The target was an SMI1/KNR4 family protein from Pseudomonas.

Target sequence: MSRLEKLLSISGEPLALPDTLDARSRDLAGTRADELESLLLRRNGFYAFESALHVFATGATAPGSESSLQQWNAPELWRFEFPELEEAPVLFFAEDVFGVQFCLRQGQVHTFEPETGKFEYLADDLEGWAAEILADYKFLTGWPLANAWQALHGPLAQGQRLLPITGFAFGGAFAVENLRTGDAIEGMRYRGYIAQQMKGMAAGTVVKLTVS

Starting minibinder sequence: MEELEVVEVEERVEESEDGEGEREVAVFRFSDGDEIIIEREGNEIYLRMRDFEALRDMAPAFRRALFERAERGEKSLFDELPFEAVEELVEVV

All structures and binding effects described here, however plausible, were computed rather than measured.

## Variant 1: P60→Y/F62→R

In the binder's first helix, P60 rested against target K118 and E120, and F62 against target A169 and G171. The double mutant was predicted to bind less avidly than the starting design, which remained the running best. Y60 lay against target E120 and F139, while R62 found no stable partner. Arginine may have been a poor substitute for a ring on this small, nonpolar patch.

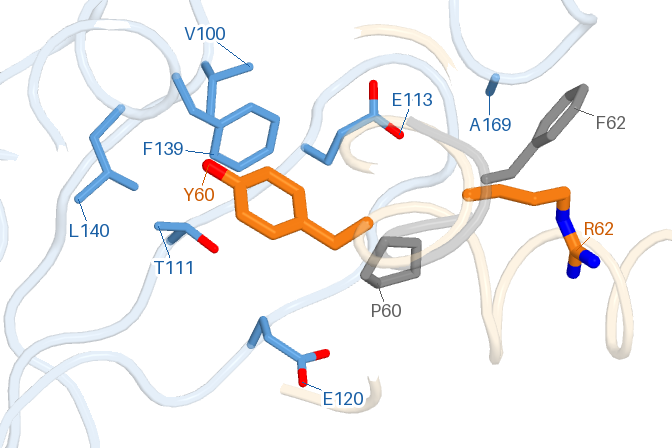
P60→Y/F62→R near target E120, F139 and A169, with old side chains gray, new ones orange and target residues blue. The close-ups each come from a single predicted structure, whose polar contacts are dashed; the description keeps to bonds found in a majority of the models.

## Variant 2: D79→A/E88→N/L89→Y

Binder loop residue D79 grazed target A173; in strand 5, E88 had no stable contact and L89 grazed target K208. The combination was a likely improvement in predicted binding and became the running best. N88 hydrogen-bonded to the backbone of target I165 and, through its own backbone, to target Y190. A79 and Y89 touched the target only lightly. Removing acidic groups may have let this edge settle closer, but no swap was isolated.

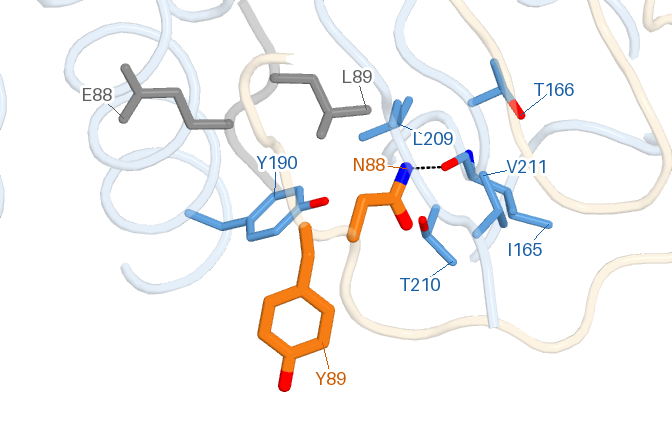
E88→N/L89→Y near target I165, Y190 and L209, with the old binder laid onto the new pose.

## Variant 3: P60→Y/F62→R

These helix swaps were repeated on the new running best, where P60 still met target K118 and E120, and F62 met target A169 and G171. Against the target, the variant was predicted to perform far worse. Y60 again reached target F139, and R62 hydrogen-bonded to the backbone of target A169, but binder L66 lost target G171. A polar bond apparently did not compensate for the disturbed packing.

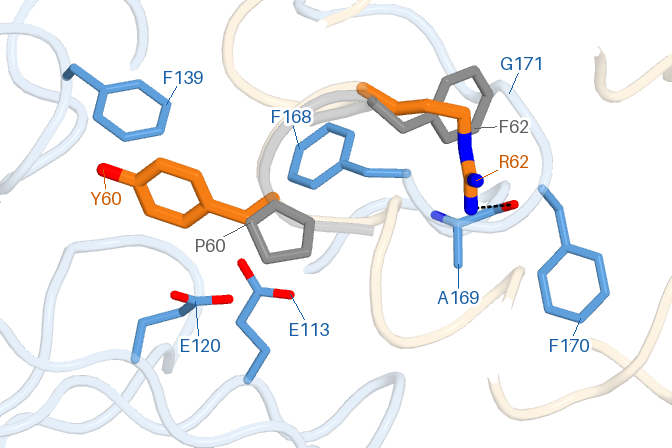
F62→R/P60→Y near target E120, F139, A169 and G171.

## Variant 4: R48→Y/L81→P

Binder R48, in strand 4, leaned on target V206, and loop residue L81 brushed target T166. The modelled bond with the target was about as strong as in the running best, which was retained. Y48 kept the V206 contact, and P81 settled against target I165. Position 48 seemingly supplied a packing surface that did not require a positive charge.

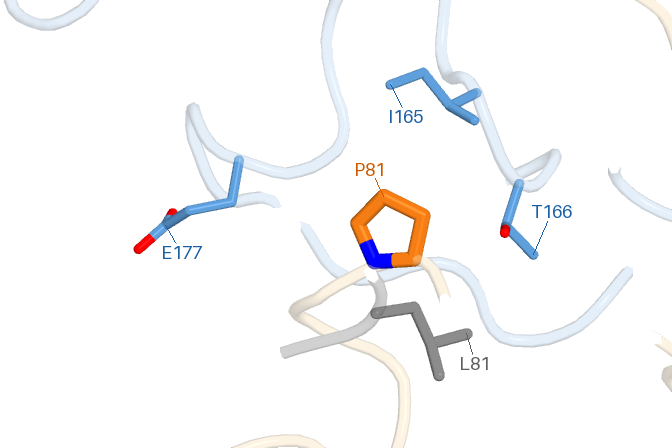
L81→P near target I165, T166 and E177.

## Variant 5: F52→A/A70→I

Within the binder helix, F52 lay against target T116, M198 and K199, and A70 against target F174. The swaps were predicted to disfavor binding strongly and were discarded. No reliable binding arrangement emerged. Alanine may have left a gap beside target M198, or isoleucine may have crowded target F174.

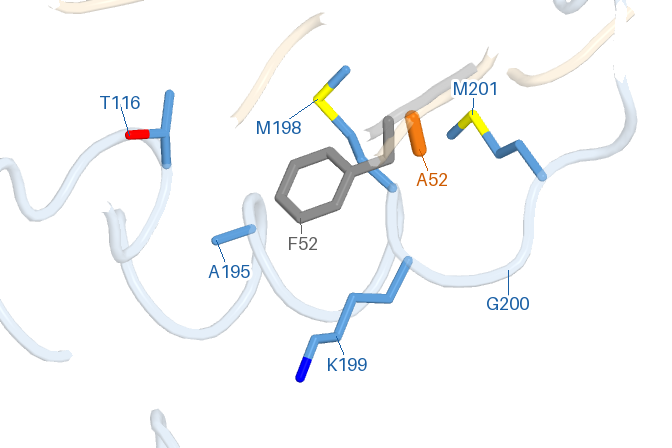
F52→A near target T116, M198 and K199.

## Variant 6: R64→K/F67→R

Binder helix residue R64 formed a salt bridge with target D136 and touched target F139, while F67 nestled among target K138, F139 and F174. The pair was a large predicted loss for binding and was dropped. The complex could not be modelled with confidence. Lysine preserved the charge at 64, so the likelier cause was replacing an aromatic ring with a positive charge beside the target's phenylalanines and K138.

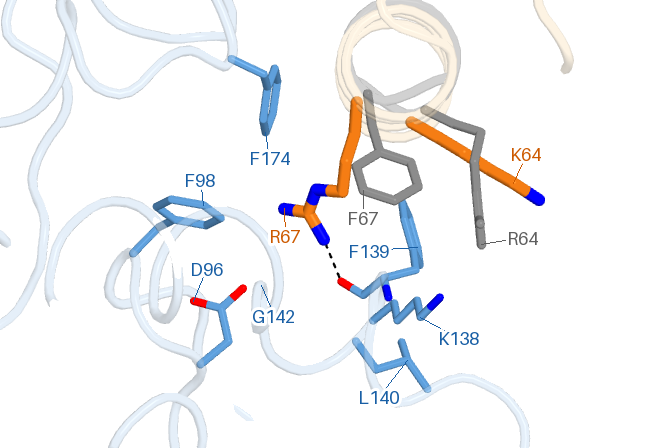
R64→K/F67→R near target K138, F139 and F174.

## Variant 7: E44→D/N88→A

Binder E44, in strand 4, formed a salt bridge with target K208, and N88 bonded to target I165 and Y190. The mutant was expected to bind much as the running best did and was not adopted. D44 kept the salt bridge and added a hydrogen bond to target T210. A88 lost the I165 bond, retained the backbone bond to Y190 and touched target L209. The asparagine side chain thus appeared dispensable, unless the new contacts offset its loss.

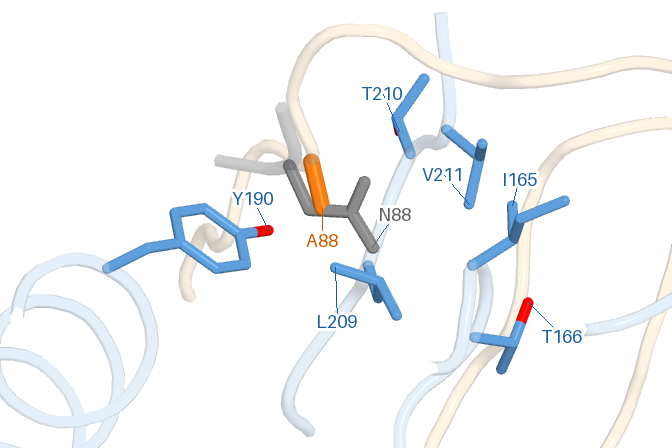
N88→A near target I165, Y190 and L209.

## Variant 8: Y46→T/R48→V/L66→D

In binder strand 4, Y46 covered target V206 and K208, and R48 also met V206; helix residue L66 touched target G171 and F174. The combination was likely a severe setback for predicted binding and was rejected. Its placement on the target was uncertain. Shorter strand residues may have uncovered V206, and aspartate would be costly to bury against F174.

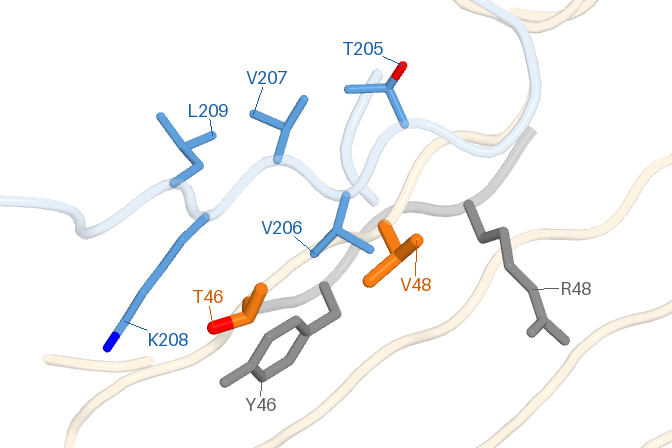
Y46→T/R48→V near target V206 and K208.

## Variant 9: I38→V/F52→R/F67→M

Binder I38, in strand 3, skimmed target F170 and G171. F52 met target T116, M198 and K199, and F67 met target K138, F139 and F174. The variant performed far worse than the running best in the predictions and was set aside. No dependable pose was obtained. Arginine probably suited the M198 and K199 surface poorly, and methionine, although nonpolar, lacked a flat face for the target's rings.

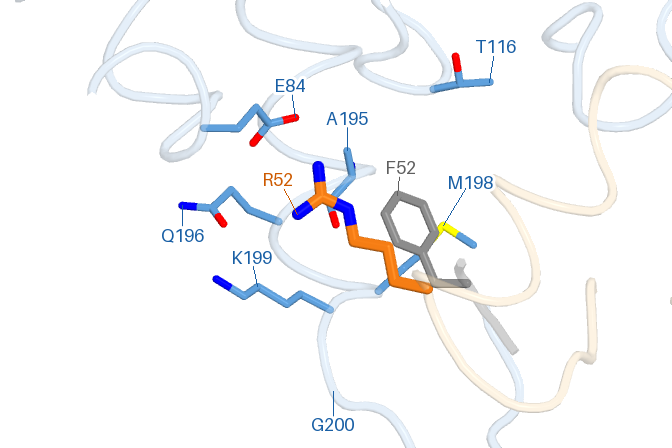
F52→R near target T116, M198 and K199.

## Variant 10: A59→P/E91→A

Binder helix residue A59 lightly touched target T116, while E91, in strand 5, held target K208 through backbone bonding, packing and a salt bridge. The computed bond with the target was much weaker than in the running best, which stood. The binder had no well-defined placement. Proline, which lacks a backbone NH, may have distorted the helix, and alanine could not supply the salt bridge.

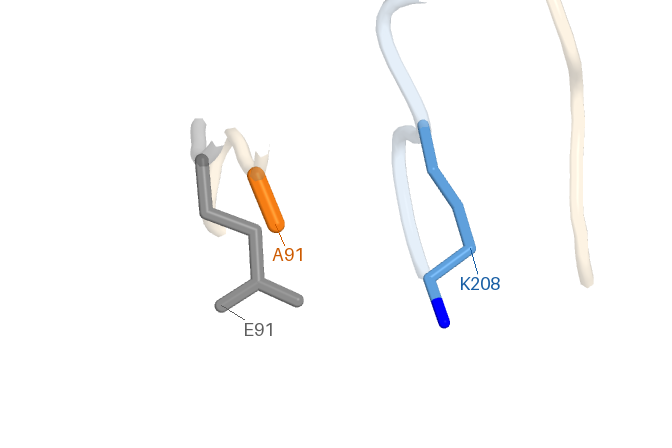
E91→A beside target K208.

## Variant 11: F62→W/E84→I/E87→L

Binder F62 lay on target A169 and G171, loop residue E84 had no lasting contact, and E87, in strand 5, grazed target Y190, T210 and S212. The swaps were predicted to disfavor binding and were not kept. W62 added target F170, I84 brushed target I165, and L87 met target L209. However, binder I45 lost target T166 and binder L55 lost target M198, suggesting that the new nonpolar contacts displaced existing ones.

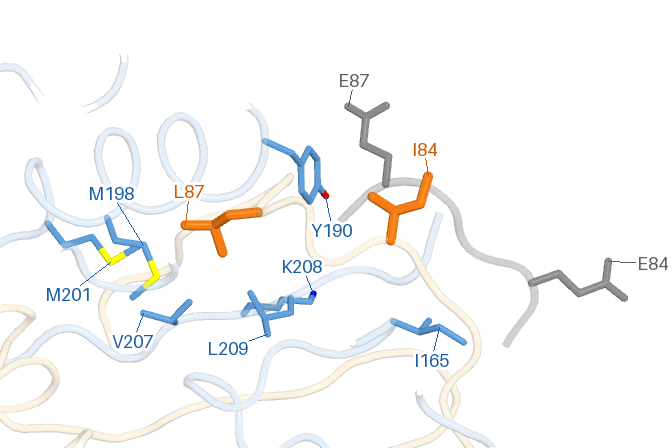
E84→I/E87→L near target I165 and L209, with the old binder laid onto the new pose.

## Variant 12: D51→V/V93→Q

Binder loop residue D51 rested on target A203, while terminal V93 shared backbone hydrogen bonding with target V206 and touched target K208. The pair was a major loss for predicted binding and was discarded. No trustworthy complex resulted. Valine favors extended strands, so its removal may have loosened the pairing, but the contacts did not establish a cause.

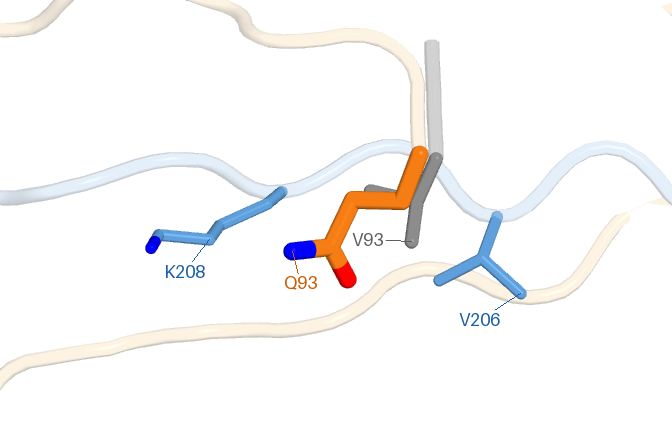
V93→Q near target V206 and K208.

## Variant 13: D51→E/F67→K/A70→T

Binder D51 touched target A203, F67 sat among target K138, F139 and F174, and A70 abutted F174. The mutant was expected to bind far less avidly than the running best and was dropped. Its docking was unresolved. Lysine at 67 and branched, polar threonine at 70 plausibly both mismatched the target's aromatic patch.

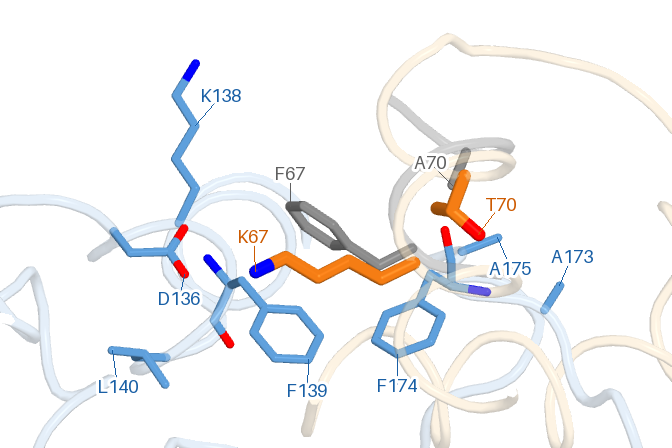
F67→K/A70→T near target K138, F139 and F174, with the variant laid onto the earlier design's pose.

## Variant 14: F52→I/F83→W

Binder helix residue F52 contacted target T116, M198 and K199, and loop residue F83 contacted target V211. The pair was a likely improvement in modelled binding and became the running best. The pose shifted, and W83 spread across target I165, T166, G172, A173, E177 and N178. I52 retained only target M198, binder L55 gained target F170, and binder N43 lost its bonds to V211. The broad indole ring probably anchored the loop while isoleucine preserved nonpolar packing, although neither swap was tested alone.

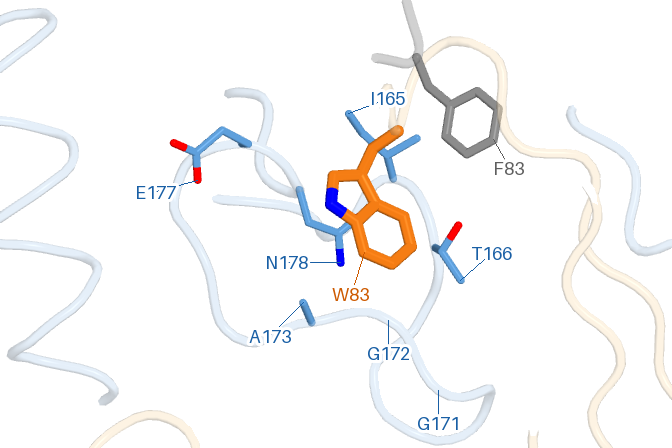
F83→W near target I165, T166, G172, A173, E177 and N178.

## Variant 15: D51→S/P60→Y/V86→K

Binder D51 now had no stable contact, P60 still met target K118 and E120, and loop residue V86 grazed target T166. The variant was predicted to perform worse than the running best and was not adopted. S51 brushed target A202 and G204, Y60 reached target F139, and K86 made backbone contact with target S212. The pose moved, pulling binder W83 from target I165 and G172 and binder L55 from target F170, which probably outweighed the gains.

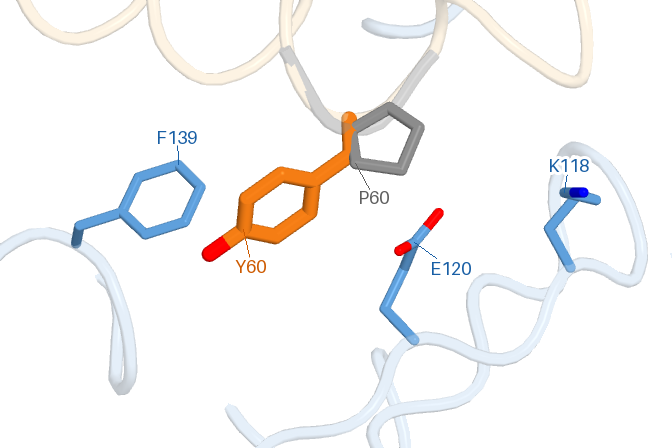
P60→Y near target K118, E120 and F139.

## Variant 16: R48→Y/M58→S/L81→P

In the running best, binder R48, helix residue M58 and L81 all lacked persistent target contacts. The variant's predicted bond with the target was weaker, and the swaps were dropped. Y48 met target V206, P81 met target I165 and E177, and S58 remained unengaged. The pose shifted, and binder W83 lost I165. P81, tolerated in variant 4, may now have competed with the tryptophan, though an effect of S58 could not be excluded.

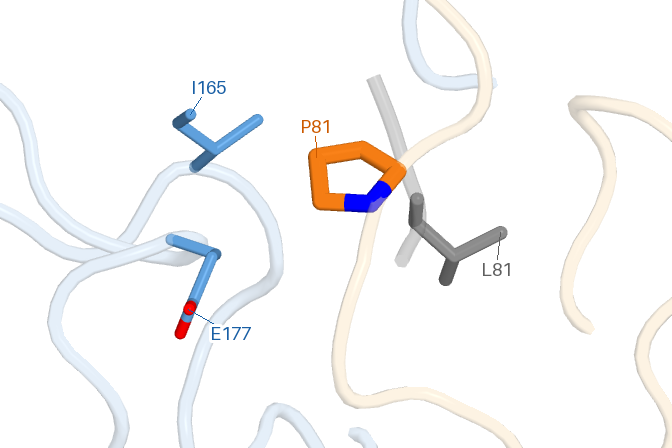
L81→P near target I165 and E177, with the old binder laid onto the new pose.

## Variant 17: P60→Y/V93→L

Binder P60 lay against target K118 and E120, and V93 skimmed target A203 and G204. The swaps strongly disfavored binding in the predictions and were rejected. Y60 met target E120 and F139, and L93 moved onto target V206 and K208. As the pose shifted, binder W83 lost target I165 and T166, and binder L55 lost target F170. Tyrosine's bulk may have repositioned the helix, though leucine could also have contributed.

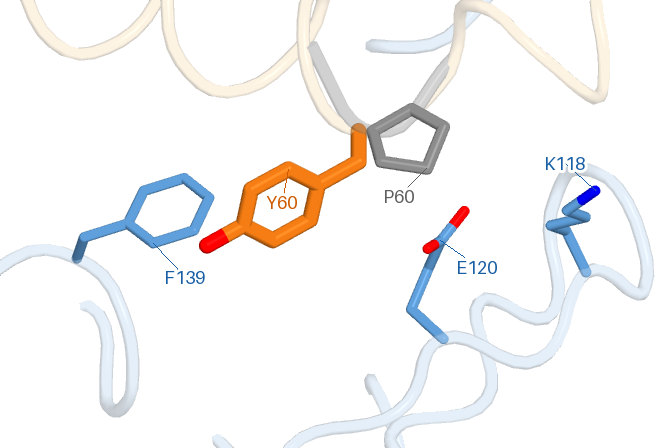
P60→Y near target K118, E120 and F139.

## Overall best design

Variant 14 was the best overall, carrying F52→I/D79→A/F83→W/E88→N/L89→Y. It was predicted to bind better than the starting design, with a confidently modelled interface.

Final sequence: MEELEVVEVEERVEESEDGEGEREVAVFRFSDGDEIIIEREGNEIYLRMRDIEALRDMAPAFRRALFERAERGEKSLFAELPWEAVENYVEVV

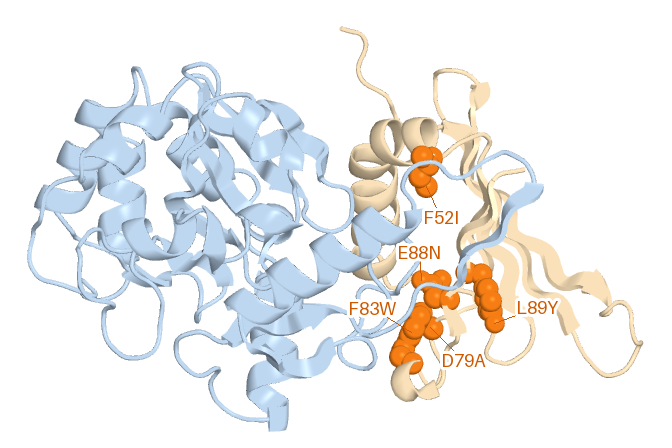
The whole final complex, with the target pale blue, the binder pale orange and side chains differing from the start as orange spheres.

## What the predictions favored

The predictions favored a binder helix presenting F67 and L66 to the target's aromatic patch around F139 and F174, with a small alanine at 70. Charged residues bordered this patch: binder D57, R63, R64 and E71 paired with target K118, E113, D136 and K138, respectively. Compact P60 suited target K118 and E120, F62 covered target A169 and G171, and nonpolar L47, L55 and I52 met target F170 or M198.

A broad aromatic at binder position 83 was favored beside target I165 and T166. The target's G204–L209 stretch called for a partner strand, finally supplied by binder N88, V90 and V92 through backbone hydrogen bonds, with the valines against target M201 and its neighbors.

Although swaps were never tested singly, the predictions argued against charges at binder positions 52, 62, 66 and 67, and against replacing F67 even with methionine. They also disfavored tyrosine at 60, proline at 59, larger residues at 70, replacement of V93, and added contacts that came at the expense of W83.